Biochemist: The starting design is a 92-residue minibinder against a bacterial HEPN domain-containing protein.

The target: MRAEAERWFRFAEEDLRVAALVFEEQIYTQTCFHAQQAVEKILKGLLVYQERLPPKTHALLYLWEQLSPNPLSDFKEEISLLNLFYAPTRYPDALPGSLPDGYPSKDIAEKALQWATAIYQRAQEYIKRSAIE

The binder: SNVEYLSKKEYSAIVEEAIEAFRTLIFKELGISDDPNDRKHPFAELFLEIVKQQMRALIKAYSTDGKIPAQKLARIVAFFREDADEYIRNLQ

Backbone model:
Amino acid sequence: MRAEAERWFRFAEEDLRVAALVFEEQIYTQTCFHAQQAVEKILKGLLVYQERLPPKTHALLYLWEQLSPNPLSDFKEEISLLNLFYAPTRYPDALPGSLPDGYPSKDIAEKALQWATAIYQRAQEYIKRSAIE
Amino acid sequence: SNVEYLSKKEYSAIVEEAIEAFRTLIFKELGISDDPNDRKHPFAELFLEIVKQQMRALIKAYSTDGKIPAQKLARIVAFFREDADEYIRNLQ
Repeated sequence: MRAEAERWFRFAEEDLRVAALVFEEQIYTQTCFHAQQAVEKILKGLLVYQERLPPKTHALLYLWEQLSPNPLSDFKEEISLLNLFYAPTRYPDALPGSLPDGYPSKDIAEKALQWATAIYQRAQEYIKRSAIE
Repeated sequence: SNVEYLSKKEYSAIVEEAIEAFRTLIFKELGISDDPNDRKHPFAELFLEIVKQQMRALIKAYSTDGKIPAQKLARIVAFFREDADEYIRNLQ
């Protein structure tokens, strides 16, 4: 249980590192995709930490709703927007990273990265607090 | 075949009309003020900006010589209408 949750958080951290690196390289499609992927893994890791079986879904708000207690209760709107960046099945005729220049803008990619980073930090604070007990 | 193609001017107008329709729907269903001086729901506006950027990107991906088949544009608009409906459901 704890070891499985730690694997989810490690994979989420890897996605965040990739998102930050590709953001610096001005590859904003990959920034947004990996920010979304990081949050999905954070949510699944939190569910595993709370001794729940994470649903097999990419719907971030569905995962978010299952958290009890919910350390991310104030991130509902950010999470709803991050779900828009799950590209592999949204565009039947386009692949991730194949969208034309100008989407997403730098501003959108920066927000996605900032939201995912804040969500990761909040999840780590929650785990740390719970472990002290 | 009888494929109607839309120029950049034509599809840009359709995109702007769709975004305004989505805005009207979202603001009505979520009870958000439509007054430009009183619009204080930055996430709804950001949702609309993300959708607009995604629509433009898809139009460019499906375009040939700066034109898009009208049926493809209609499918793109319908696809993002479903995103607007889901946004509303998620935040009601």

How does it sit?

Structural biologist: Structures and outcomes here are computed, not measured, with each mutation's effect inferred from a predicted interface. The binder's second helix lays Phe43, Leu46, Phe47 and Ile50 across a hydrophobic target patch around Leu81, Leu84 and Trp115, then reaches the loop carrying Tyr91 and Tyr103. Its third helix runs past target Arg90 toward Lys76.

Biochemist: With glutamate in place of Gln53, tryptophan in place of Phe80 and tyrosine in place of Leu91, does the binder become less sticky?

Structural biologist: Yes, far less sticky in the prediction. Glu53, on the second helix, keeps the hydrogen bonds to target Ser105. On the third, Trp80 finds no steady partner, and Tyr91 largely gives up leucine's packing against target Lys76 and Glu77. No single mutation can be blamed.

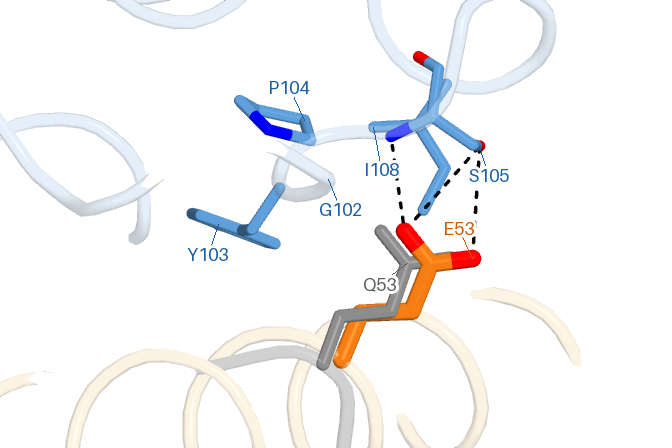
Glutamate in place of Gln53, with the old side chain gray, the new one orange, and target residues including Tyr103 and Ser105 blue. Throughout, dashed lines are the polar contacts of just the one model drawn; a bond that most other predictions lack is treated as absent in the text.

Biochemist: Would glycine in place of Gln53 help or hurt?

Structural biologist: Neither, really, as modelled, so Gln53 stays. The bonds to target Ser105 vanish, but binder Glu49 reaches target Ile108 and the Ile50 backbone bonds to target Tyr103, perhaps compensating.

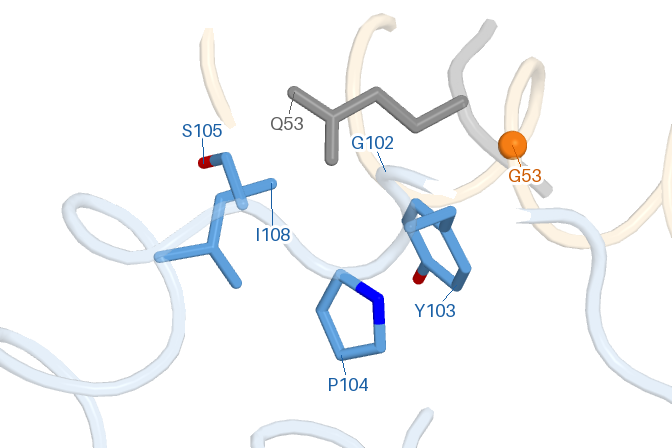
Glycine in place of Gln53, beside target Tyr103, Ser105 and Ile108.

Biochemist: Will the target be bound less tightly with aspartate in place of Asn90 and methionine in place of Leu91?

Structural biologist: No, more tightly by prediction, and this becomes the working design. At the third helix's end, Asp90 keeps asparagine's contacts with target Leu61 and Lys76, while Met91 rests against Lys76 but leaves Glu77. The contacts don't explain the gain.

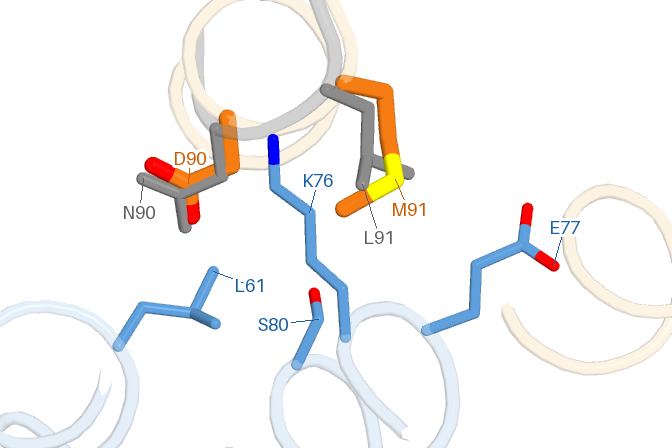
Aspartate and methionine in place of Asn90 and Leu91, near target Leu61, Lys76 and Glu77.

Biochemist: Gain, loss or neutral: glutamate in place of Gln53, alone?

Structural biologist: A predicted loss. It still lies against target Tyr103 and bonds to Ser105, so the cost may come from partly burying a negative charge.

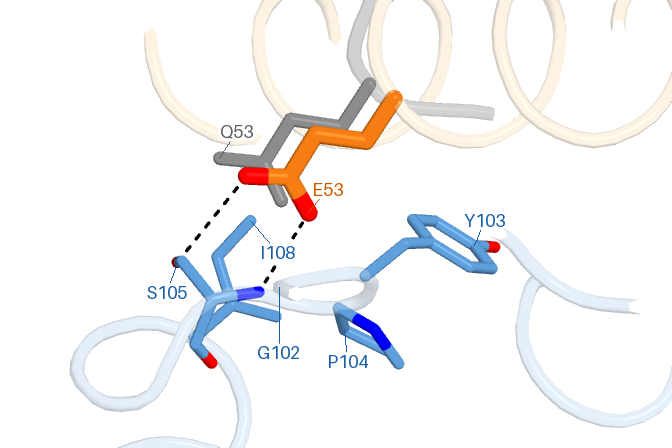
Glutamate in place of Gln53, beside target Tyr103, Ser105 and Ile108.

Biochemist: Good or bad for binding: valine in place of Glu49 and leucine in place of Phe80?

Structural biologist: Neither, as computed, and they aren't kept. Both positions look peripheral: Val49, on the second helix, only grazes target Ile108, and Leu80 loses just a faint touch on target Arg90.

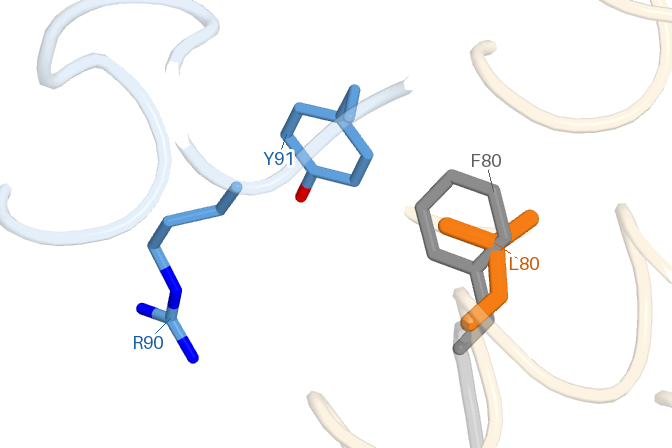
Leucine in place of Phe80, near target Arg90 and Tyr91.

Biochemist: Is the variant with phenylalanine in place of Gln53 and histidine in place of Tyr62 less sticky?

Structural biologist: Yes, it's predicted to be. Phe53 meets target Tyr103 and Ile108 but cannot hydrogen-bond to Ser105. Further along that helix, the shorter His62 loses tyrosine's bonds to the target backbone at Asp93 and Ala94. Either could contribute.

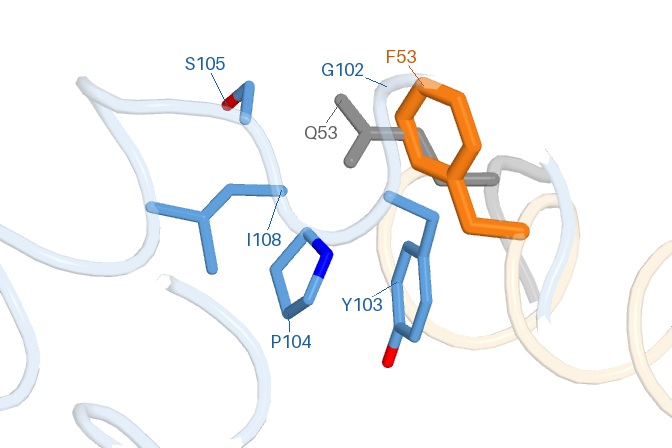
Phenylalanine in place of Gln53, beside target Tyr103, Ser105 and Ile108.

Biochemist: Would leucine in place of Gln53 help or hurt?

Structural biologist: It hurts predicted binding badly. The bonds to target Ser105 go, and binder Ala57 and Lys60 lose contact with the same loop. Since glycine sheds those bonds harmlessly, the trouble may be a greasy, branched group facing the loop's polar atoms.

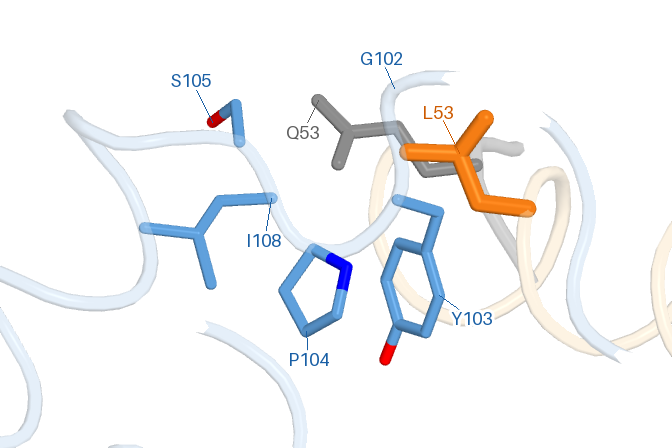
Leucine in place of Gln53, beside target Tyr103 and Ser105.

Biochemist: Is the target held less tightly with lysine in place of Phe43 plus leucine in place of Gln53?

Structural biologist: Yes, far less by prediction, and no reliable binding arrangement emerges. Phe43 normally covers target Glu77, Glu78, Leu81 and Trp115. Lysine might suit the acids but not the hydrophobic pair; with Leu53 already damaging, its share is unclear.

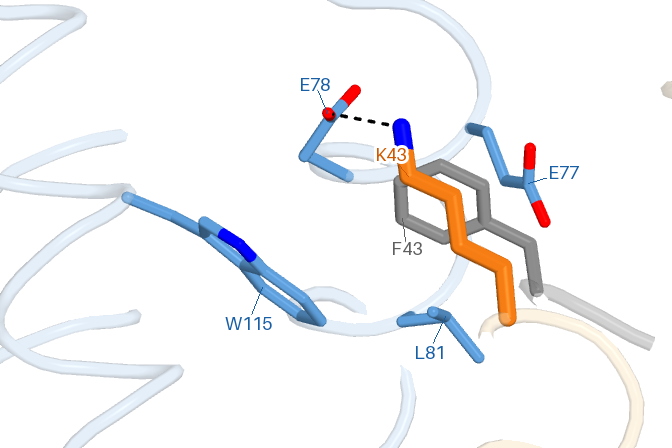
Lysine in place of Phe43, with target Glu77, Glu78, Leu81 and Trp115.

Biochemist: How would you label histidine in place of Phe43, tyrosine in place of Leu46 and phenylalanine in place of Tyr62: gain, loss or neutral?

Structural biologist: A large computed loss, with the binder's placement uncertain. Possibly the more polar residues at 43 and 46 suit target Leu81 and Trp115 poorly, though Phe62 also lacks tyrosine's hydrogen-bonding hydroxyl.

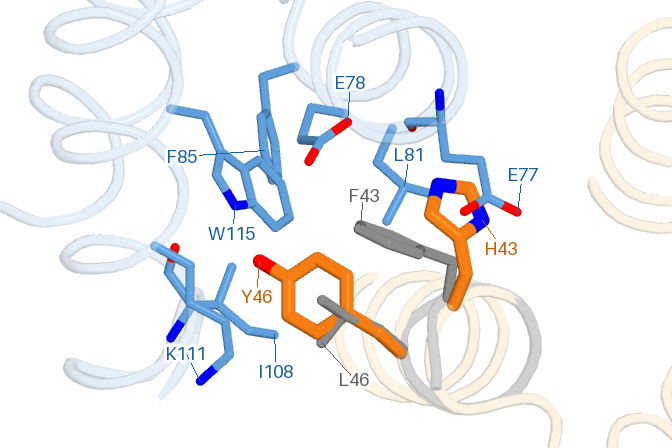
Histidine and tyrosine in place of Phe43 and Leu46, overlaid on the earlier pose near target Leu81 and Trp115.

Biochemist: Good or bad: tyrosine in place of Phe43, phenylalanine in place of Leu46 and glycine in place of Ala57?

Structural biologist: Very bad, as modelled. Tyr43 loses target Leu81, Phe46 keeps leucine's partners and adds target Ile108, and Gly57 loses target Tyr103. The larger side chains may fit poorly, or glycine may loosen the second helix.

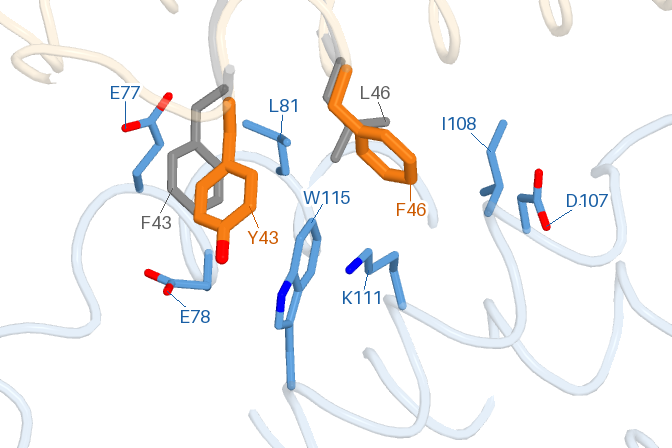
Tyrosine and phenylalanine in place of Phe43 and Leu46, near target Leu81, Lys111 and Trp115.

Biochemist: Does the binder get less sticky with glutamine in place of Leu46 and phenylalanine in place of Tyr62?

Structural biologist: Yes, much less in the prediction, which cannot place it confidently. Leu46 normally nestles among target Leu81, Lys111 and Trp115, where an amide is probably unwelcome. Again, the missing hydroxyl at 62 may contribute.

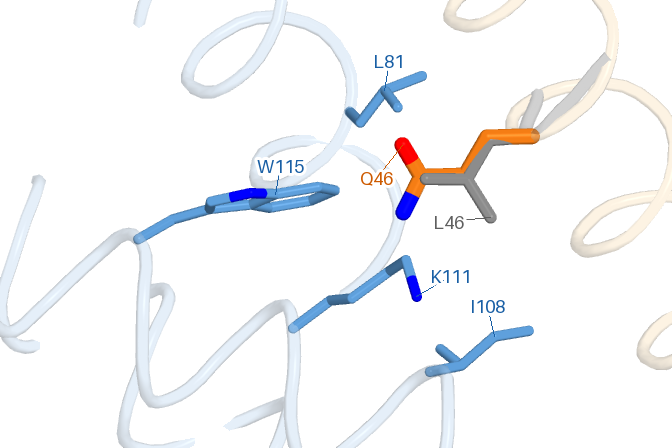
Glutamine in place of Leu46, overlaid on the earlier pose near target Leu81, Lys111 and Trp115.

Biochemist: Would methionine in place of Phe47, glutamate in place of Gln53 and lysine in place of Leu58 help or hurt?

Structural biologist: They're expected to hurt greatly, and the binder sits differently. Along the second helix, Met47 loses target Leu81, Glu53 moves to target Pro100, and Lys58 abandons leucine's partner, target Tyr91. Lost hydrophobic packing plausibly compounds glutamate's cost.

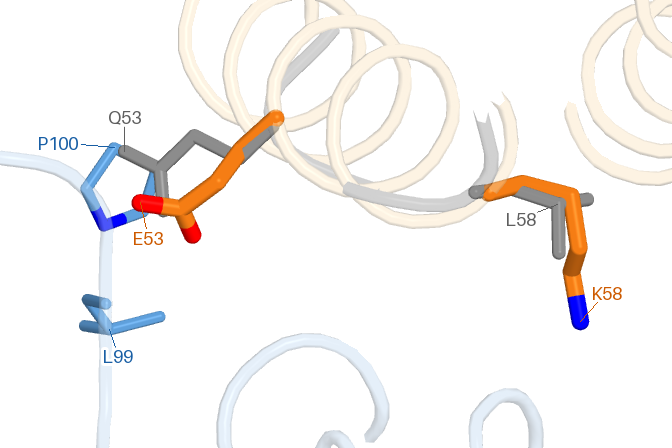
Glutamate and lysine in place of Gln53 and Leu58, near target Leu99 and Pro100, with the old binder overlaid on the new pose.

Biochemist: Will the target be bound less tightly with arginine in place of Pro42?

Structural biologist: No, more tightly as computed, so it joins the working design. Neither residue steadily touches the target, but nearby binder Arg39 gains salt bridges to target Glu77 and Glu78 and a bond to Asp74's backbone. Removing proline may let this early part of the second helix settle better.

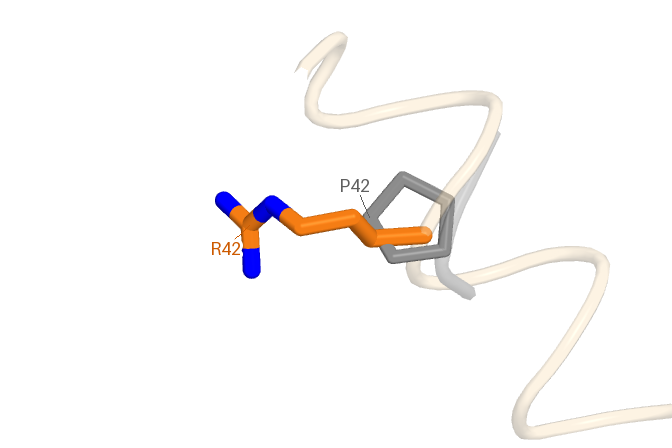
Arginine in place of Pro42, with no target residue close enough to draw.

Biochemist: Gain, loss or neutral: glutamate in place of Lys72, lysine in place of Arg75 and leucine in place of Asp83?

Structural biologist: A predicted gain, and all three third-helix mutations carry forward. Glu72 gains a hydrogen bond to target Tyr91, which binder Tyr62 and Ile76 now also lean on. Lys75 gives up a salt bridge to target Asp93, and Leu83 trades one with target Arg90 for packing against Ala87. The new contacts may together outweigh those charge pairs.

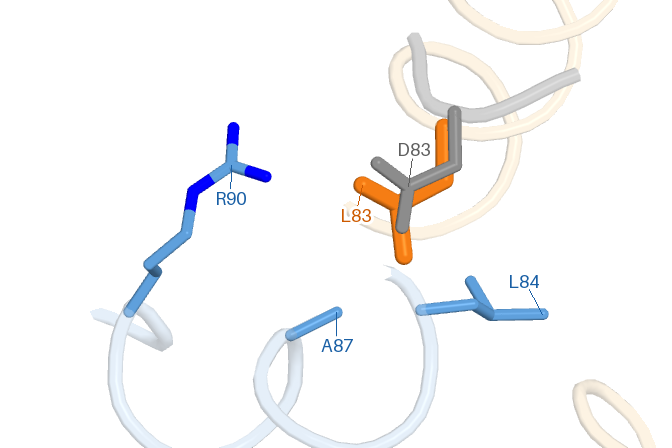
Leucine in place of Asp83, near target Leu84, Ala87 and Arg90.

Biochemist: Good or bad: serine in place of Lys75 and tyrosine in place of Phe79?

Structural biologist: Neither, by prediction, so the working design stands. Position 75 only skims the target either way, and Tyr79 keeps an aromatic ring against target Arg90 and Tyr91.

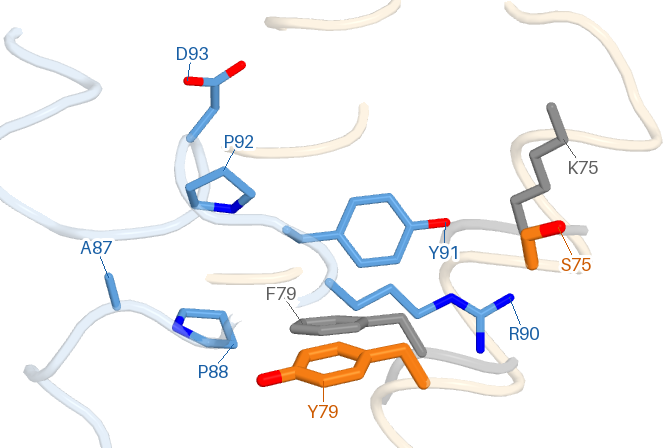
Serine and tyrosine in place of Lys75 and Phe79, near target Pro88, Arg90 and Tyr91.

Biochemist: Is the variant with phenylalanine in place of Leu58 and glutamate in place of Ala61 less sticky?

Structural biologist: No, about equally sticky as modelled, and it isn't adopted. Phe58 preserves hydrophobic contact with target Tyr91, exchanging Pro100 for Pro88, while nearby position 61 stays at the fringe.

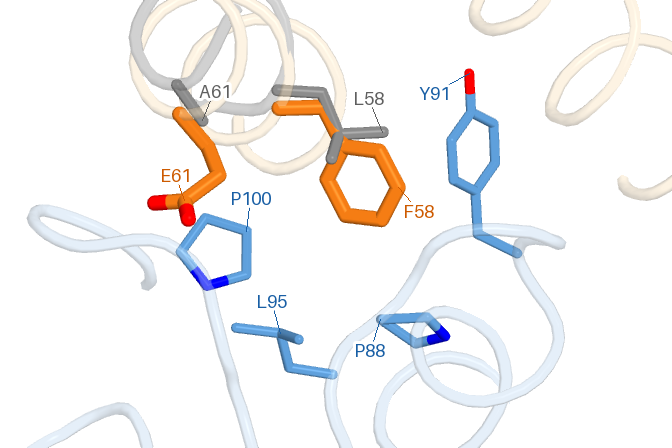
Phenylalanine and glutamate in place of Leu58 and Ala61, near target Pro88, Tyr91 and Pro100.

Biochemist: Would serine in place of Phe47 and proline in place of Ile50 help or hurt?

Structural biologist: They hurt severely in the prediction, leaving no trustworthy pose. The original pair covers target Leu81 and Leu84, with Ile50 also reaching Phe85, Tyr103 and Ile108. Serine removes hydrophobic bulk, and proline probably disrupts the helix.

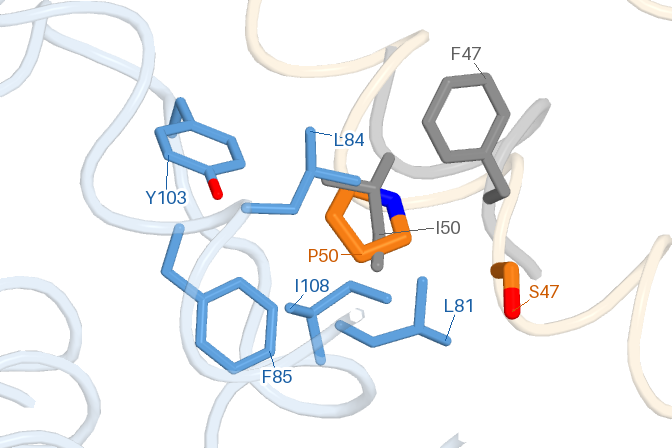
Serine and proline in place of Phe47 and Ile50, overlaid on the earlier pose near target Leu81, Leu84 and Phe85.

Biochemist: Is the target held less tightly with tyrosine in place of Phe80 and isoleucine in place of Leu83?

Structural biologist: No, about equally tightly as computed, and neither is kept. Ile83 meets target Ala87 as leucine does, and Tyr80 merely brushes target Pro88.

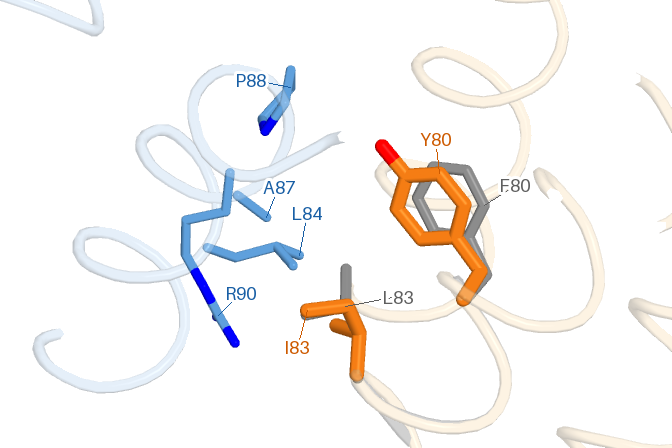
Tyrosine and isoleucine in place of Phe80 and Leu83, near target Ala87 and Pro88.

Biochemist: Which design comes out best?

Structural biologist: The one carrying Arg42, Glu72, Lys75, Leu83, Asp90 and Met91. It's predicted to bind far better than the start, with a confidently modelled interface.

Its sequence: SNVEYLSKKEYSAIVEEAIEAFRTLIFKELGISDDPNDRKHRFAELFLEIVKQQMRALIKAYSTDGKIPAQELAKIVAFFRELADEYIRDMQ

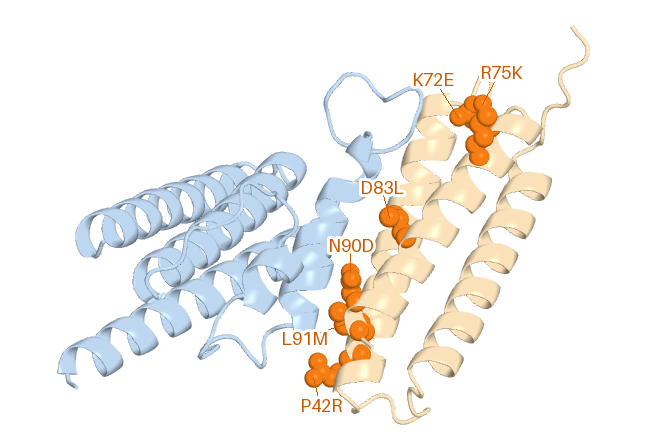
The final complex, with the target pale blue, the binder pale orange, and side chains that differ from the start as orange spheres.

Biochemist: So what does this target want from a binder?

Structural biologist: The predictions favor an intact helix presenting hydrophobic Phe43, Leu46, Phe47 and Ile50 to the patch around target Leu81, followed by neutral, polar Gln53 and Gln54, which bond to target Ser105 and Tyr103 respectively. Around target Tyr91, they favor a hydrophobic residue at binder position 58, tyrosine at 62 and an aromatic ring at 79.

They also prefer arginine to proline at 42, with binder Arg39 meeting the target's glutamates. Glu72, Lys75 and Leu83 are supported only as a group, as are Asp90 and Met91, while position 80 tolerates leucine or tyrosine.

They argue against glutamate or leucine at 53. On the less direct evidence of combined mutations, they also disfavor polar or oversized residues on the hydrophobic face, lysine at 58, and proline in the middle of that helix.